Q: What surface does this antibody Fv cover on its target, 2-iminobutanoate/2-iminopropanoate deaminase from Thermodesulfobacteriota?

Target: MAIATIHTDKAPAAVGPYSQAVQSGNMIFVSGQLGLIPEKGALAPGFKEQTRQALQNMQAILEAGNSSLSQVLSVDVFVTDMSRFADLNAIYEEFFSDHAPARAAIEVKGLPLGGLVEFKCIALVD

Starting Fv: VH: QVQLQESGAGLVKPSETLSLTCGVAGGSISGHTLSWIRQPPGKGLEWIGEIANLRNTDYNPSLKSRVTISVDTSKSQFSLKLSSVTAADTAVYYCARDKAELGLAYTPVYWGQGTLVTVSS VL: DIQMTQSPSILSASVGDRVTITCRASQSVDGSVAWYQQKPGKAPTLVIYDDTRLYSGVPSRFSGTESGTEFTLTISSLQPDDFATYYCQQISSDTSTFGQGTKLEIK

Co-folded model of the target and the binder:
């Protein structure tokens, strides 16, 4: 069984022992995405902008793996403050307007780099 | 425990370059946004610019042609140079750092005490 | 380029009053808004960040709201320590702008 690694400059580089995504068969596993701005390597300012940036990063990685948001099966959402979940949903809906994958959302004590939100997904590949 | 302190000349002649340095103690400068803000006497705050992650500089458009912000990681310092000064550049100058590790990226959280720079002949 | 129009410029109030300071962005803020308190001769101190979030150690009588391009700072019951000048700040990844300030004075 072959495992392919996925990389794109349109999303934050992996800065540790992980890949942006890996693919095996018709499945792609995208690493958790923080609201990092790829060209700056820094978090976007504030919760709403980090949410948007994290989803954009996830989308860029999917596209690099010949997948798309419409092929996402499952999304895990991690936030440090669940009271912001309505703001997250408003932005999330912009990305998943026609297709809604399975989803879990949890509040965590902290995220790497002081991030406010993180998204992880599993998707199909054609 | 993060502490910032401005240093530099308090008097600068018109047309010369204003030069300030900020020392950062009790915390890292890497992975943070380091900024300069000024306040003319009796007036409001004006953002001058910032350097993020030791390389990404952004400046107030009205000052951009005259401003340089740089960092010296070996001394845990960052600096402001403002060229071709006039009396309008007389202000208290503050350095600041964000608190990115707690989700406050780009937000000035830790401030120096401020230093007055007077532009006068 | 986003301008932050802060009002009022001067606000006179008494201990115990509820006061609201408003900051209006000239266009949608693609980032966050913060509020600062500044006392004479001192550096500003953070009160509210990310539009509505109370900074650690700030008394709960302070609150922030956001509606479209309008941001507010409210103090529910003024204390003597609250008389100061207040500034809003828009923060984006590449620019930042302060409002002109509101001086909160004892009546």
């Amino acid at each position: 069984m072959a495992i392919a690694t996925i990389h794109t400059d349109k999303a934050p580089a992996a800065v540790g022992p992980y890949s942006q995504a890996v693919q095996s068969g018709n499945m792609i596993f995208v690493s958790g995405q923080l609201g990092l701005i790829p060209e700056k390597g820094a978090l976007a300012p504030g919760f709403k902008e980090q949410t948007r940036q994290a989803l954009q990063n996830m989308q860029a990685i999917l596209e690099a793996g010949n997948s798309s948001l419409s092929q996402v099966l499952s999304v895990d959402v991690f936030v440090t403050d669940m009271s912001r979940f309505a703001d997250l949903n408003a932005i999330y809906e912009e990305f998943f307007s026609d297709h809604a994958p399975a989803r879990a959302a949890i509040e965590v004590k902290g995220l790497p780099l002081g991030g406010l939100v993180e998204f992880k997904c599993i998707a199909l590949v054609d | 425990q993060v502490q910032l302190q401005e240093s530099g000349a308090g008097l600068v002649k018109p047309s010369e370059t204003l030069s300030l340095t900020c020392g950062v103690a009790g915390g890292s400068i890497s992975g943070h946004t380091l900024s300069w803000i000024r306040q003319p006497p009796g007036k409001g705050l004006e953002w001058i610019g910032e350097i993020a992650n030791l390389r990404n500089t952004d400046y107030n458009p009205s000052l951009k042609s005259r401003v340089t912000i740089s960092v010296d990681t070996s001394k845990s310092q960052f600096s402001l140079k403002l060229s071709s000064v006039t009396a309008a550049d007389t202000a208290v100058y503050y350095c600041a750092r964000d608190k990115a590790e707690l989700g406050l990226a780009y937000t000035p959280v830790y401030w120096g005490q401020g230093t007055l720079v007077t532009v006068s002949s | 380029d986003i301008q932050m129009t802060q009002s009022p410029s001067i606000l006179s109030a008494s201990v115990g009053d509820r006061v609201t300071i408003t900051c209006r962005a000239s266009q949608s803020v693609d980032g966050s808004v913060a509020w600062y308190q500044q006392k004479p001769g001192k550096a500003p101190t953070l009160v509210i960040y990310d539009d509505t979030r109370l900074y650690s150690g700030v008394p709960s009588r302070f609150s922030g709201t956001e509606s479209g391009t309008e941001f507010t700072l409210t103090i529910s019951s003024l204390q003597p320590d609250d008389f100061a000048t207040y500034y809003c700040q828009q923060i984006s990844s590449d620019t930042s702008t302060f409002g002109q300030g509101t001086k909160l004075e004892i009546k």

A: It covers the target loop from Lys40 to Gly46, the helix that follows, and nearby loops carrying Arg84 and Gly114. Numbering is sequential along each chain. All structures and binding effects here are computed and would need checking by experiment.

Q: Does heavy-chain p.Asn53Phe improve recognition of the target?

A: Asn53, in CDR-H2, only grazes target Lys40, Gly41 and Ala42. Predicted recognition worsens, so the start remains the baseline. The ring rests on Gly41, but heavy-chain Tyr106 loses its hydrogen bond to target Leu43, and light-chain Asp50 nears the like-charged target Glu49. The added bulk may shift the fit.

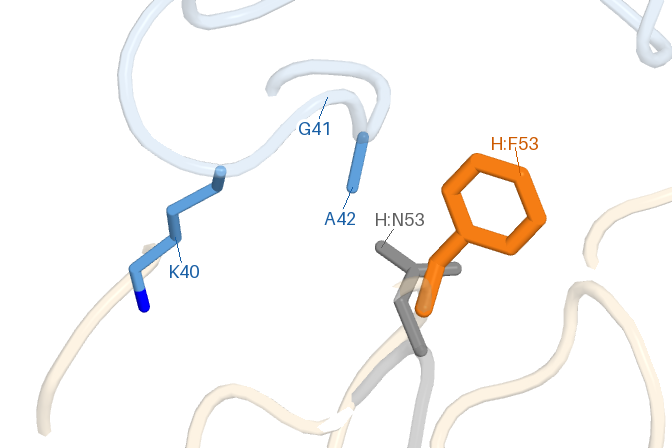
Heavy-chain p.Asn53Phe beside target Lys40, Gly41 and Ala42, with the old side chain gray, the new orange and the target blue. The close-ups each come from a single predicted structure, whose polar contacts are dashed; the text goes by what most predictions agree on, which may be fewer bonds.

Q: Does binding survive heavy-chain p.Asp58Pro/p.Leu102Ile with light-chain p.Ser93Ala intact?

A: Asp58 forms a salt bridge with target Lys40, Ser93 makes a backbone hydrogen bond to that lysine, and Leu102 brushes target Gly114. Predicted binding weakens. Pro58 has no lasting contact, Ile102 stays marginal, and Ala93 lies against Lys40. Light-chain Asp94 now pairs with the lysine, apparently without making up the loss.

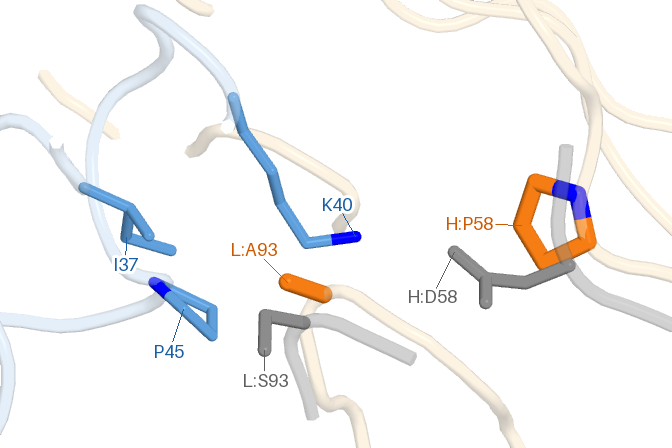
Light-chain p.Ser93Ala and heavy-chain p.Asp58Pro near target Ile37, Lys40 and Pro45.

Q: How does heavy-chain p.Gly103Tyr with light-chain p.Ser32Lys compare with the baseline?

A: Gly103, in CDR-H3, hydrogen-bonds backbone to backbone with target Gly114, while Ser32 skims target Pro45 and Gly46. This mutant is predicted to bind far more weakly. It cannot be placed reliably, so crowding by the larger side chains is only a guess.

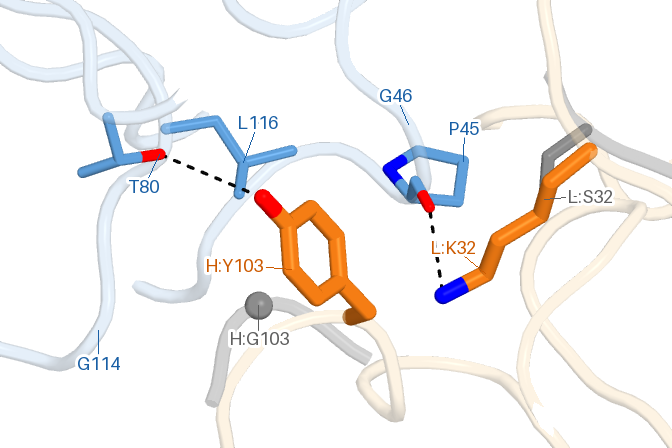
Heavy-chain p.Gly103Tyr and light-chain p.Ser32Lys with target Pro45, Gly46 and Gly114.

Q: Can heavy-chain p.Asn56His be regarded as beneficial?

A: Asn56, in CDR-H2, lies against target Lys40 and hydrogen-bonds to its backbone. The change is predicted to be beneficial and joins the baseline. Histidine keeps the packing while heavy-chain Asn53 takes up bonding to that backbone, which may seat the loop better.

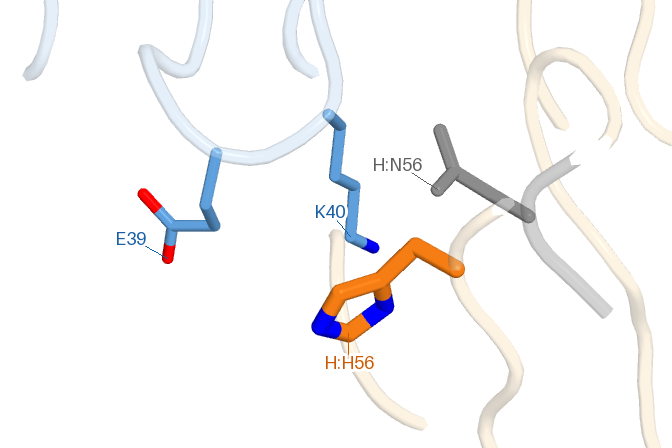
Heavy-chain p.Asn56His beside target Glu39 and Lys40.

Q: Does light-chain p.Thr52Tyr/p.Arg53Asn improve recognition?

A: In CDR-L2, Thr52 has no regular partner and Arg53 grazes target Asp81. Predicted recognition is essentially unaffected, so neither change is kept. Tyr52 packs and hydrogen-bonds with target Arg84, and Asn53 sits free. The contacts do not explain why no gain follows.

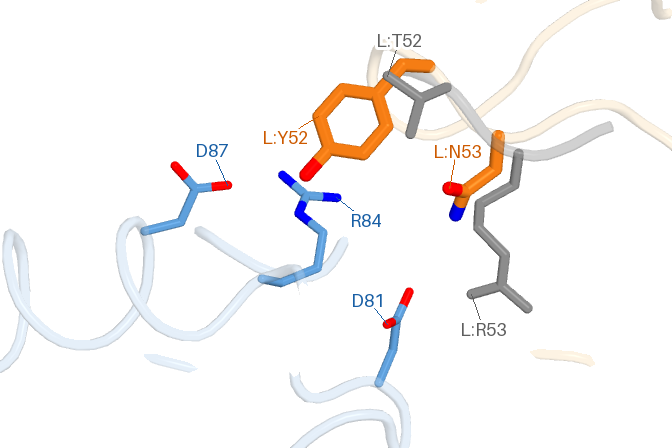
Light-chain p.Thr52Tyr/p.Arg53Asn near target Asp81, Arg84 and Asp87.

Q: Is binding preserved with heavy-chain p.Asp58Tyr?

A: Asp58 supplies the CDR-H2 salt bridge to target Lys40. Predicted binding weakens greatly. Tyrosine still packs and hydrogen-bonds with the lysine, but heavy-chain Arg55 loses its bond to the Lys40 backbone. A neutral group seems a poor substitute for the negative charge.

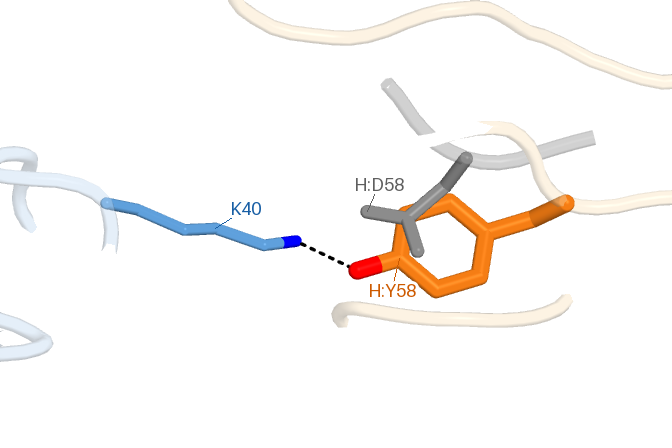
Heavy-chain p.Asp58Tyr beside target Lys40.

Q: Describe how the mutant with heavy-chain p.Ala105Trp/p.Tyr106Val and light-chain p.Arg53Lys binds.

A: Ala105 brushes target Leu43 and Pro45, Tyr106 rests on target Ala44 and Pro45, and Arg53 grazes target Asp81. Modelled binding about matches the baseline, which stands. Trp105 covers target Ala42 and Leu43 and bonds to the Leu113 backbone, Val106 retains only Pro45, and Lys53 stays peripheral. Gains and losses may cancel.

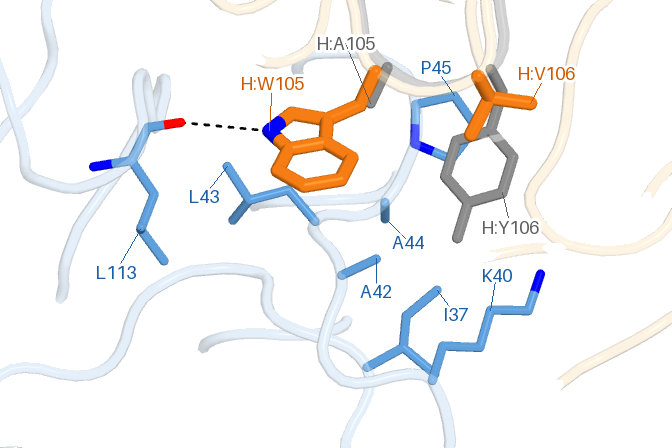
Heavy-chain p.Ala105Trp/p.Tyr106Val with target Ala42, Leu43, Pro45 and Leu113.

Q: Does light-chain p.Asp50Gly/p.Ser93Thr benefit engagement?

A: Asp50 lies on target Gly46, bonds to the Phe47 backbone and pairs with Arg84. Ser93 hydrogen-bonds to target Lys40 and Glu49. The pair is predicted to be highly detrimental, leaving no dependable bound structure. Losing the well-connected aspartate is a plausible cause, though it is not isolated.

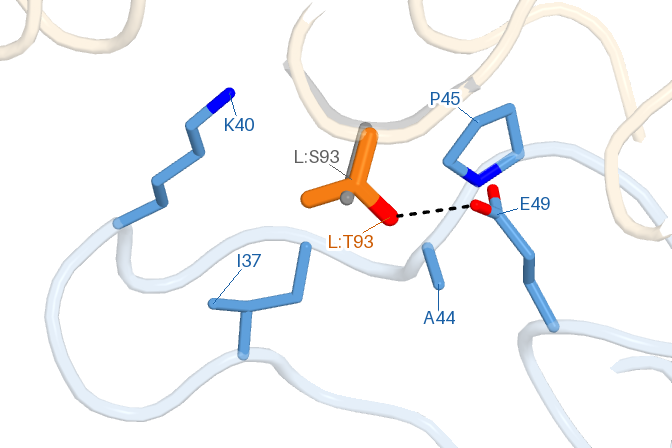
Light-chain p.Ser93Thr near target Lys40, Pro45 and Glu49.

Q: Does light-chain p.Val29Asp/p.Val33Leu confer improved recognition?

A: In CDR-L1, Val29 just reaches target Lys48 and Val33 has no stable contact. Predicted recognition improves, and both changes enter the baseline. Neither new residue holds the target, but light-chain Asp50 gains a backbone hydrogen bond to target Arg84. The effect may be indirect, through loop shape or charge.

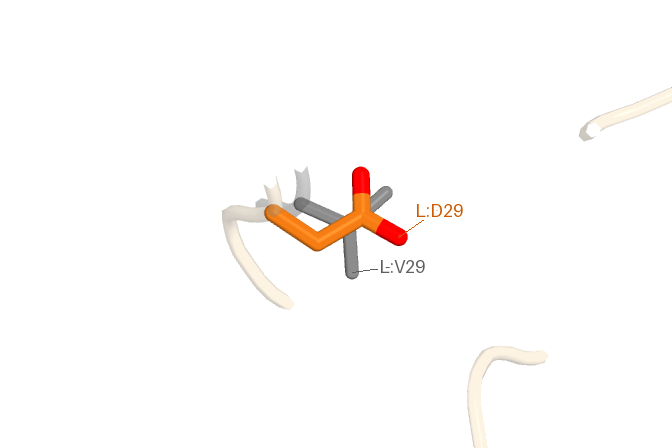
Light-chain p.Val29Asp, with no target residue close enough to draw.

Q: Does binding survive heavy-chain p.Gly103Tyr/p.Tyr106Asp with light-chain p.Ser93Ala?

A: Gly103 now skims target Gly114 and Leu116. Tyr106 bonds to the target's Leu43 backbone and covers Ala44 and Pro45, while Ser93 contacts target Lys40, Pro45 and Glu49. Predicted binding falls sharply. Tyr103 reaches target Gln50, Leu113 and Gly114, Asp106 pairs with Lys40, and Ala93 keeps only backbone bonds. CDR-H3 seems displaced, perhaps by Tyr103, which also features in an earlier large loss.

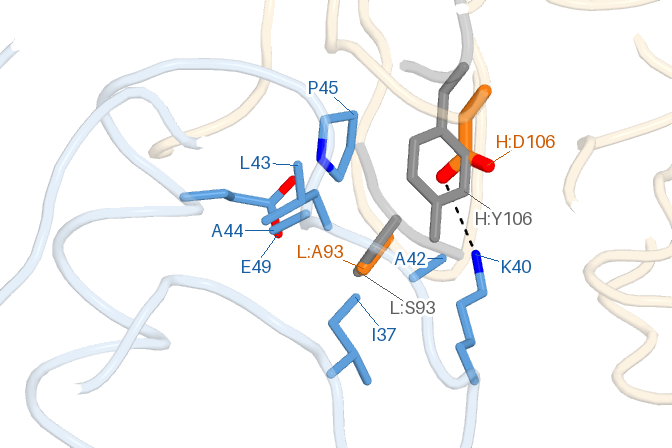
Light-chain p.Ser93Ala and heavy-chain p.Tyr106Asp with target Lys40, Pro45 and Glu49.

Q: How does heavy-chain p.Asn53Thr with light-chain p.Asp30Trp compare with the baseline?

A: Asn53 bonds to the backbone of target Lys40 and Gly41. Asp30, in CDR-L1, lies against target Lys48 and Glu49 and forms a salt bridge with Arg52. Computed binding is much weaker. Thr53 merely rests on Gly41, while Trp30 spreads over target Lys48, Arg52 and Ile91 and bonds to the Glu49 backbone. These contacts probably cannot replace the lost hydrogen bonds and charge pair.

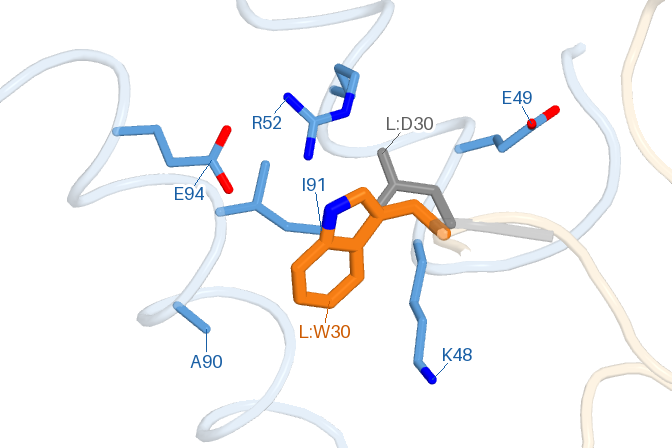
Light-chain p.Asp30Trp among target Lys48, Glu49, Arg52 and Ile91.

Q: Can light-chain p.Arg53His be considered beneficial?

A: In this baseline, Arg53 forms a salt bridge with target Asp81. The change is predicted to be inconsequential and is not kept. Histidine hydrogen-bonds to Asp81 instead, suggesting that this charge pair contributes little.

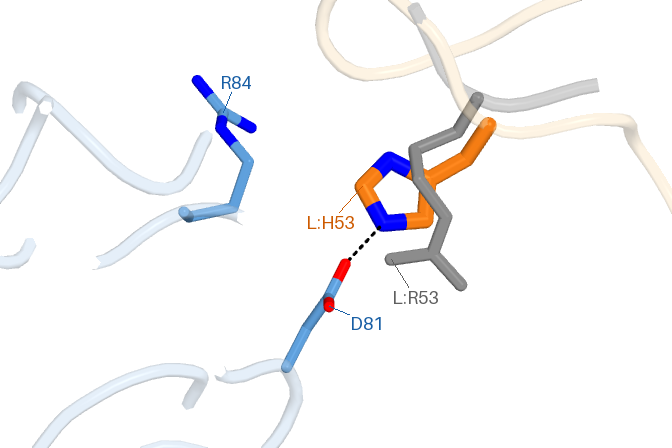
Light-chain p.Arg53His near target Asp81 and Arg84.

Q: Does light-chain p.Asp30His/p.Gly31Tyr improve recognition?

A: Asp30 pairs with target Arg52, and Gly31 grazes target Glu49. Predicted recognition worsens. His30 makes only a backbone bond with Glu49, Tyr31 hardly engages, and light-chain Asp50, Ile91 and Ser93 lose some of their contacts. Either the missing charge or the added bulk could be responsible.

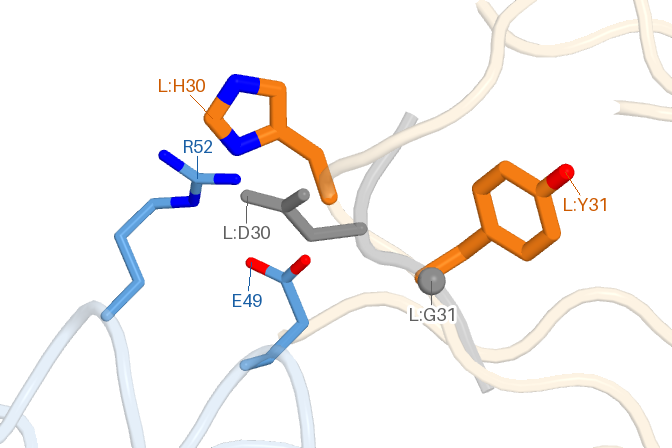
Light-chain p.Asp30His/p.Gly31Tyr near target Glu49 and Arg52, with the old binder overlaid on the new pose.

Q: Does binding stay intact with light-chain p.Asp30Glu/p.Ile91Phe?

A: Asp30 holds target Arg52, and Ile91, in CDR-L3, sits on target Pro45. Binding is expected to weaken. Both interactions persist, but the longer Glu30 approaches target Glu94, and light-chain Ser93 loses a hydrogen bond to target Glu49. Charge repulsion or a nudge from the larger ring may explain it.

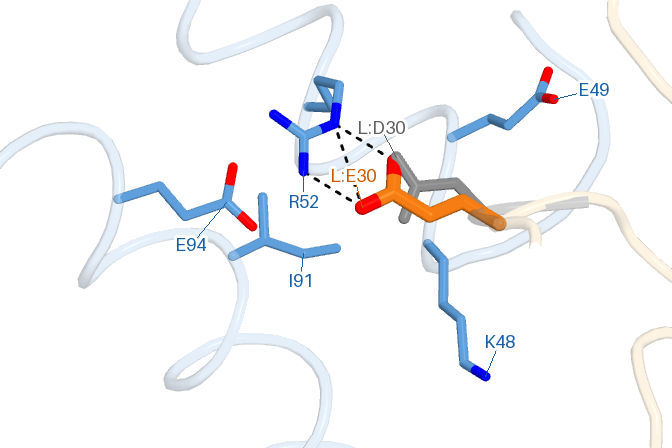
Light-chain p.Asp30Glu beside target Lys48, Arg52 and Glu94.

Q: Describe binding with heavy-chain p.Asn53Leu/p.Arg55Tyr.

A: Asn53 bonds to the target backbone at Lys40 and Gly41, and Arg55 leans on Lys40. The mutant is predicted to bind more weakly than the baseline. Leu53 rests on target Ala42, and Tyr55 finds no steady partner. Leucine's side chain cannot hydrogen-bond, which probably contributes.

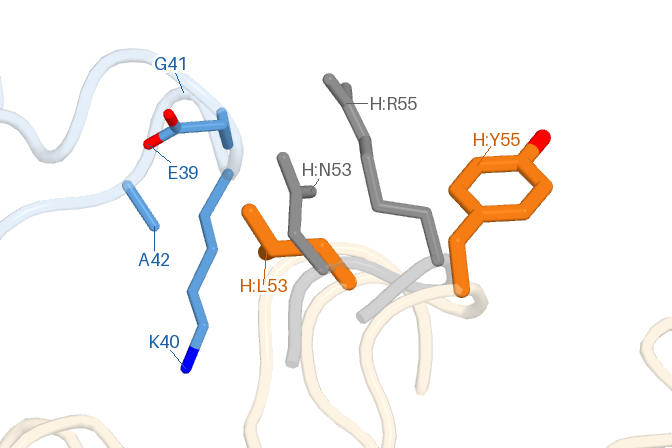
Heavy-chain p.Asn53Leu/p.Arg55Tyr near target Lys40, Gly41 and Ala42.

Q: Is light-chain p.Asp30Gly/p.Asp50Phe/p.Arg53Tyr beneficial for engagement?

A: The old residues form salt bridges with target Arg52, Arg84 and Asp81, respectively. The combination is predicted to be severely detrimental. No trustworthy arrangement emerges, but removing acids that face arginines is a likely cause.

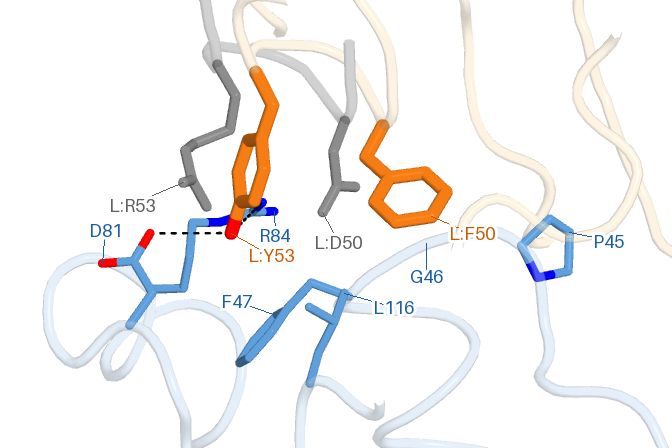
Light-chain p.Asp50Phe/p.Arg53Tyr with target Gly46, Phe47, Asp81 and Arg84.

Q: Does heavy-chain p.Tyr106Gly with light-chain p.Thr52Tyr/p.Arg53Asn improve recognition?

A: Tyr106 contacts target Leu43, Ala44 and Pro45, Thr52 is unengaged, and Arg53 pairs with target Asp81. Predicted recognition improves, and all three changes are kept. Gly106 only brushes Pro45, while heavy-chain Ala105 settles onto Leu43. Tyr52 again packs and hydrogen-bonds with target Arg84, and Asn53 sits free. The light-chain pair is neutral on an earlier baseline, so the glycine may help by letting CDR-H3 reseat, though the differing baselines leave that uncertain.

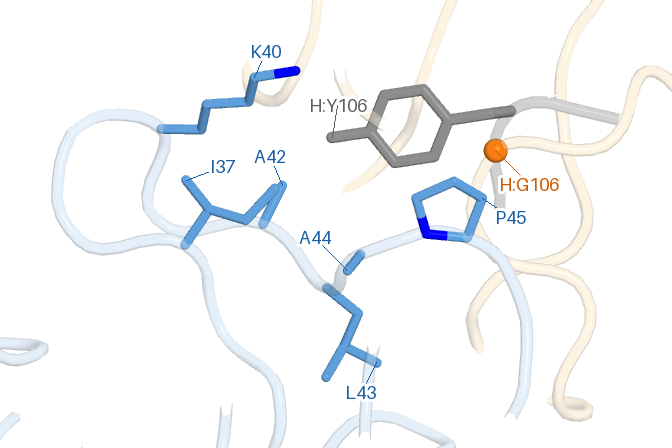
Heavy-chain p.Tyr106Gly beside target Leu43, Ala44 and Pro45.

Q: Which design is best overall?

A: It combines heavy-chain p.Asn56His/p.Tyr106Gly with light-chain p.Val29Asp/p.Val33Leu/p.Thr52Tyr/p.Arg53Asn. Its predicted binding is far better than the start's, and its interface is modelled with confidence.

Final Fv: VH: QVQLQESGAGLVKPSETLSLTCGVAGGSISGHTLSWIRQPPGKGLEWIGEIANLRHTDYNPSLKSRVTISVDTSKSQFSLKLSSVTAADTAVYYCARDKAELGLAGTPVYWGQGTLVTVSS VL: DIQMTQSPSILSASVGDRVTITCRASQSDDGSLAWYQQKPGKAPTLVIYDDYNLYSGVPSRFSGTESGTEFTLTISSLQPDDFATYYCQQISSDTSTFGQGTKLEIK

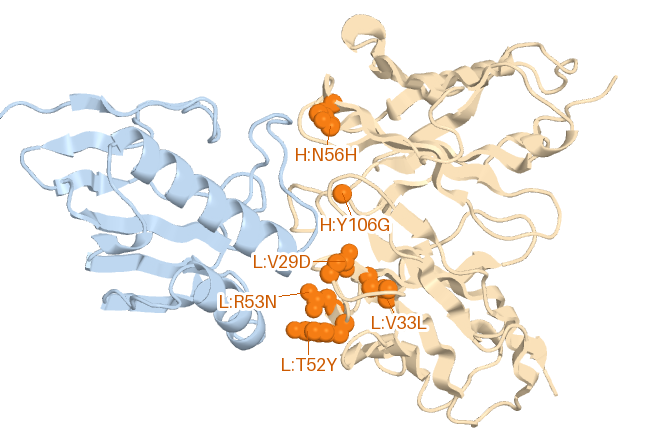
The whole final complex, with the target pale blue, the binder pale orange and side chains differing from the start as orange spheres.

Q: What does this target want from a binder?

A: The predictions favor acids facing its basic residues: heavy-chain Asp58 at target Lys40, light-chain Asp30 at target Arg52, and light-chain Asp50 at target Arg84. The case is clearest for Asp58, the only one changed alone. Light-chain Asp51 and Glu66 add salt bridges to target Lys48.

Around the target's Lys40 loop, they favor heavy-chain Asn53 for backbone hydrogen bonds and His56 for packing, with light-chain Ser93 bonding to target Lys40 and Glu49. Modest nonpolar side chains, heavy-chain Ala105 and light-chain Ile91, cover target Leu43 and Pro45. Light-chain position 53 is tolerant, and heavy-chain position 106 needs no ring.

They argue against trading the key acids for aromatics, placing large hydrophobic groups at heavy-chain position 53 and, less certainly, adding bulk at heavy-chain Gly103. Extra contacts alone do not ensure better predicted binding.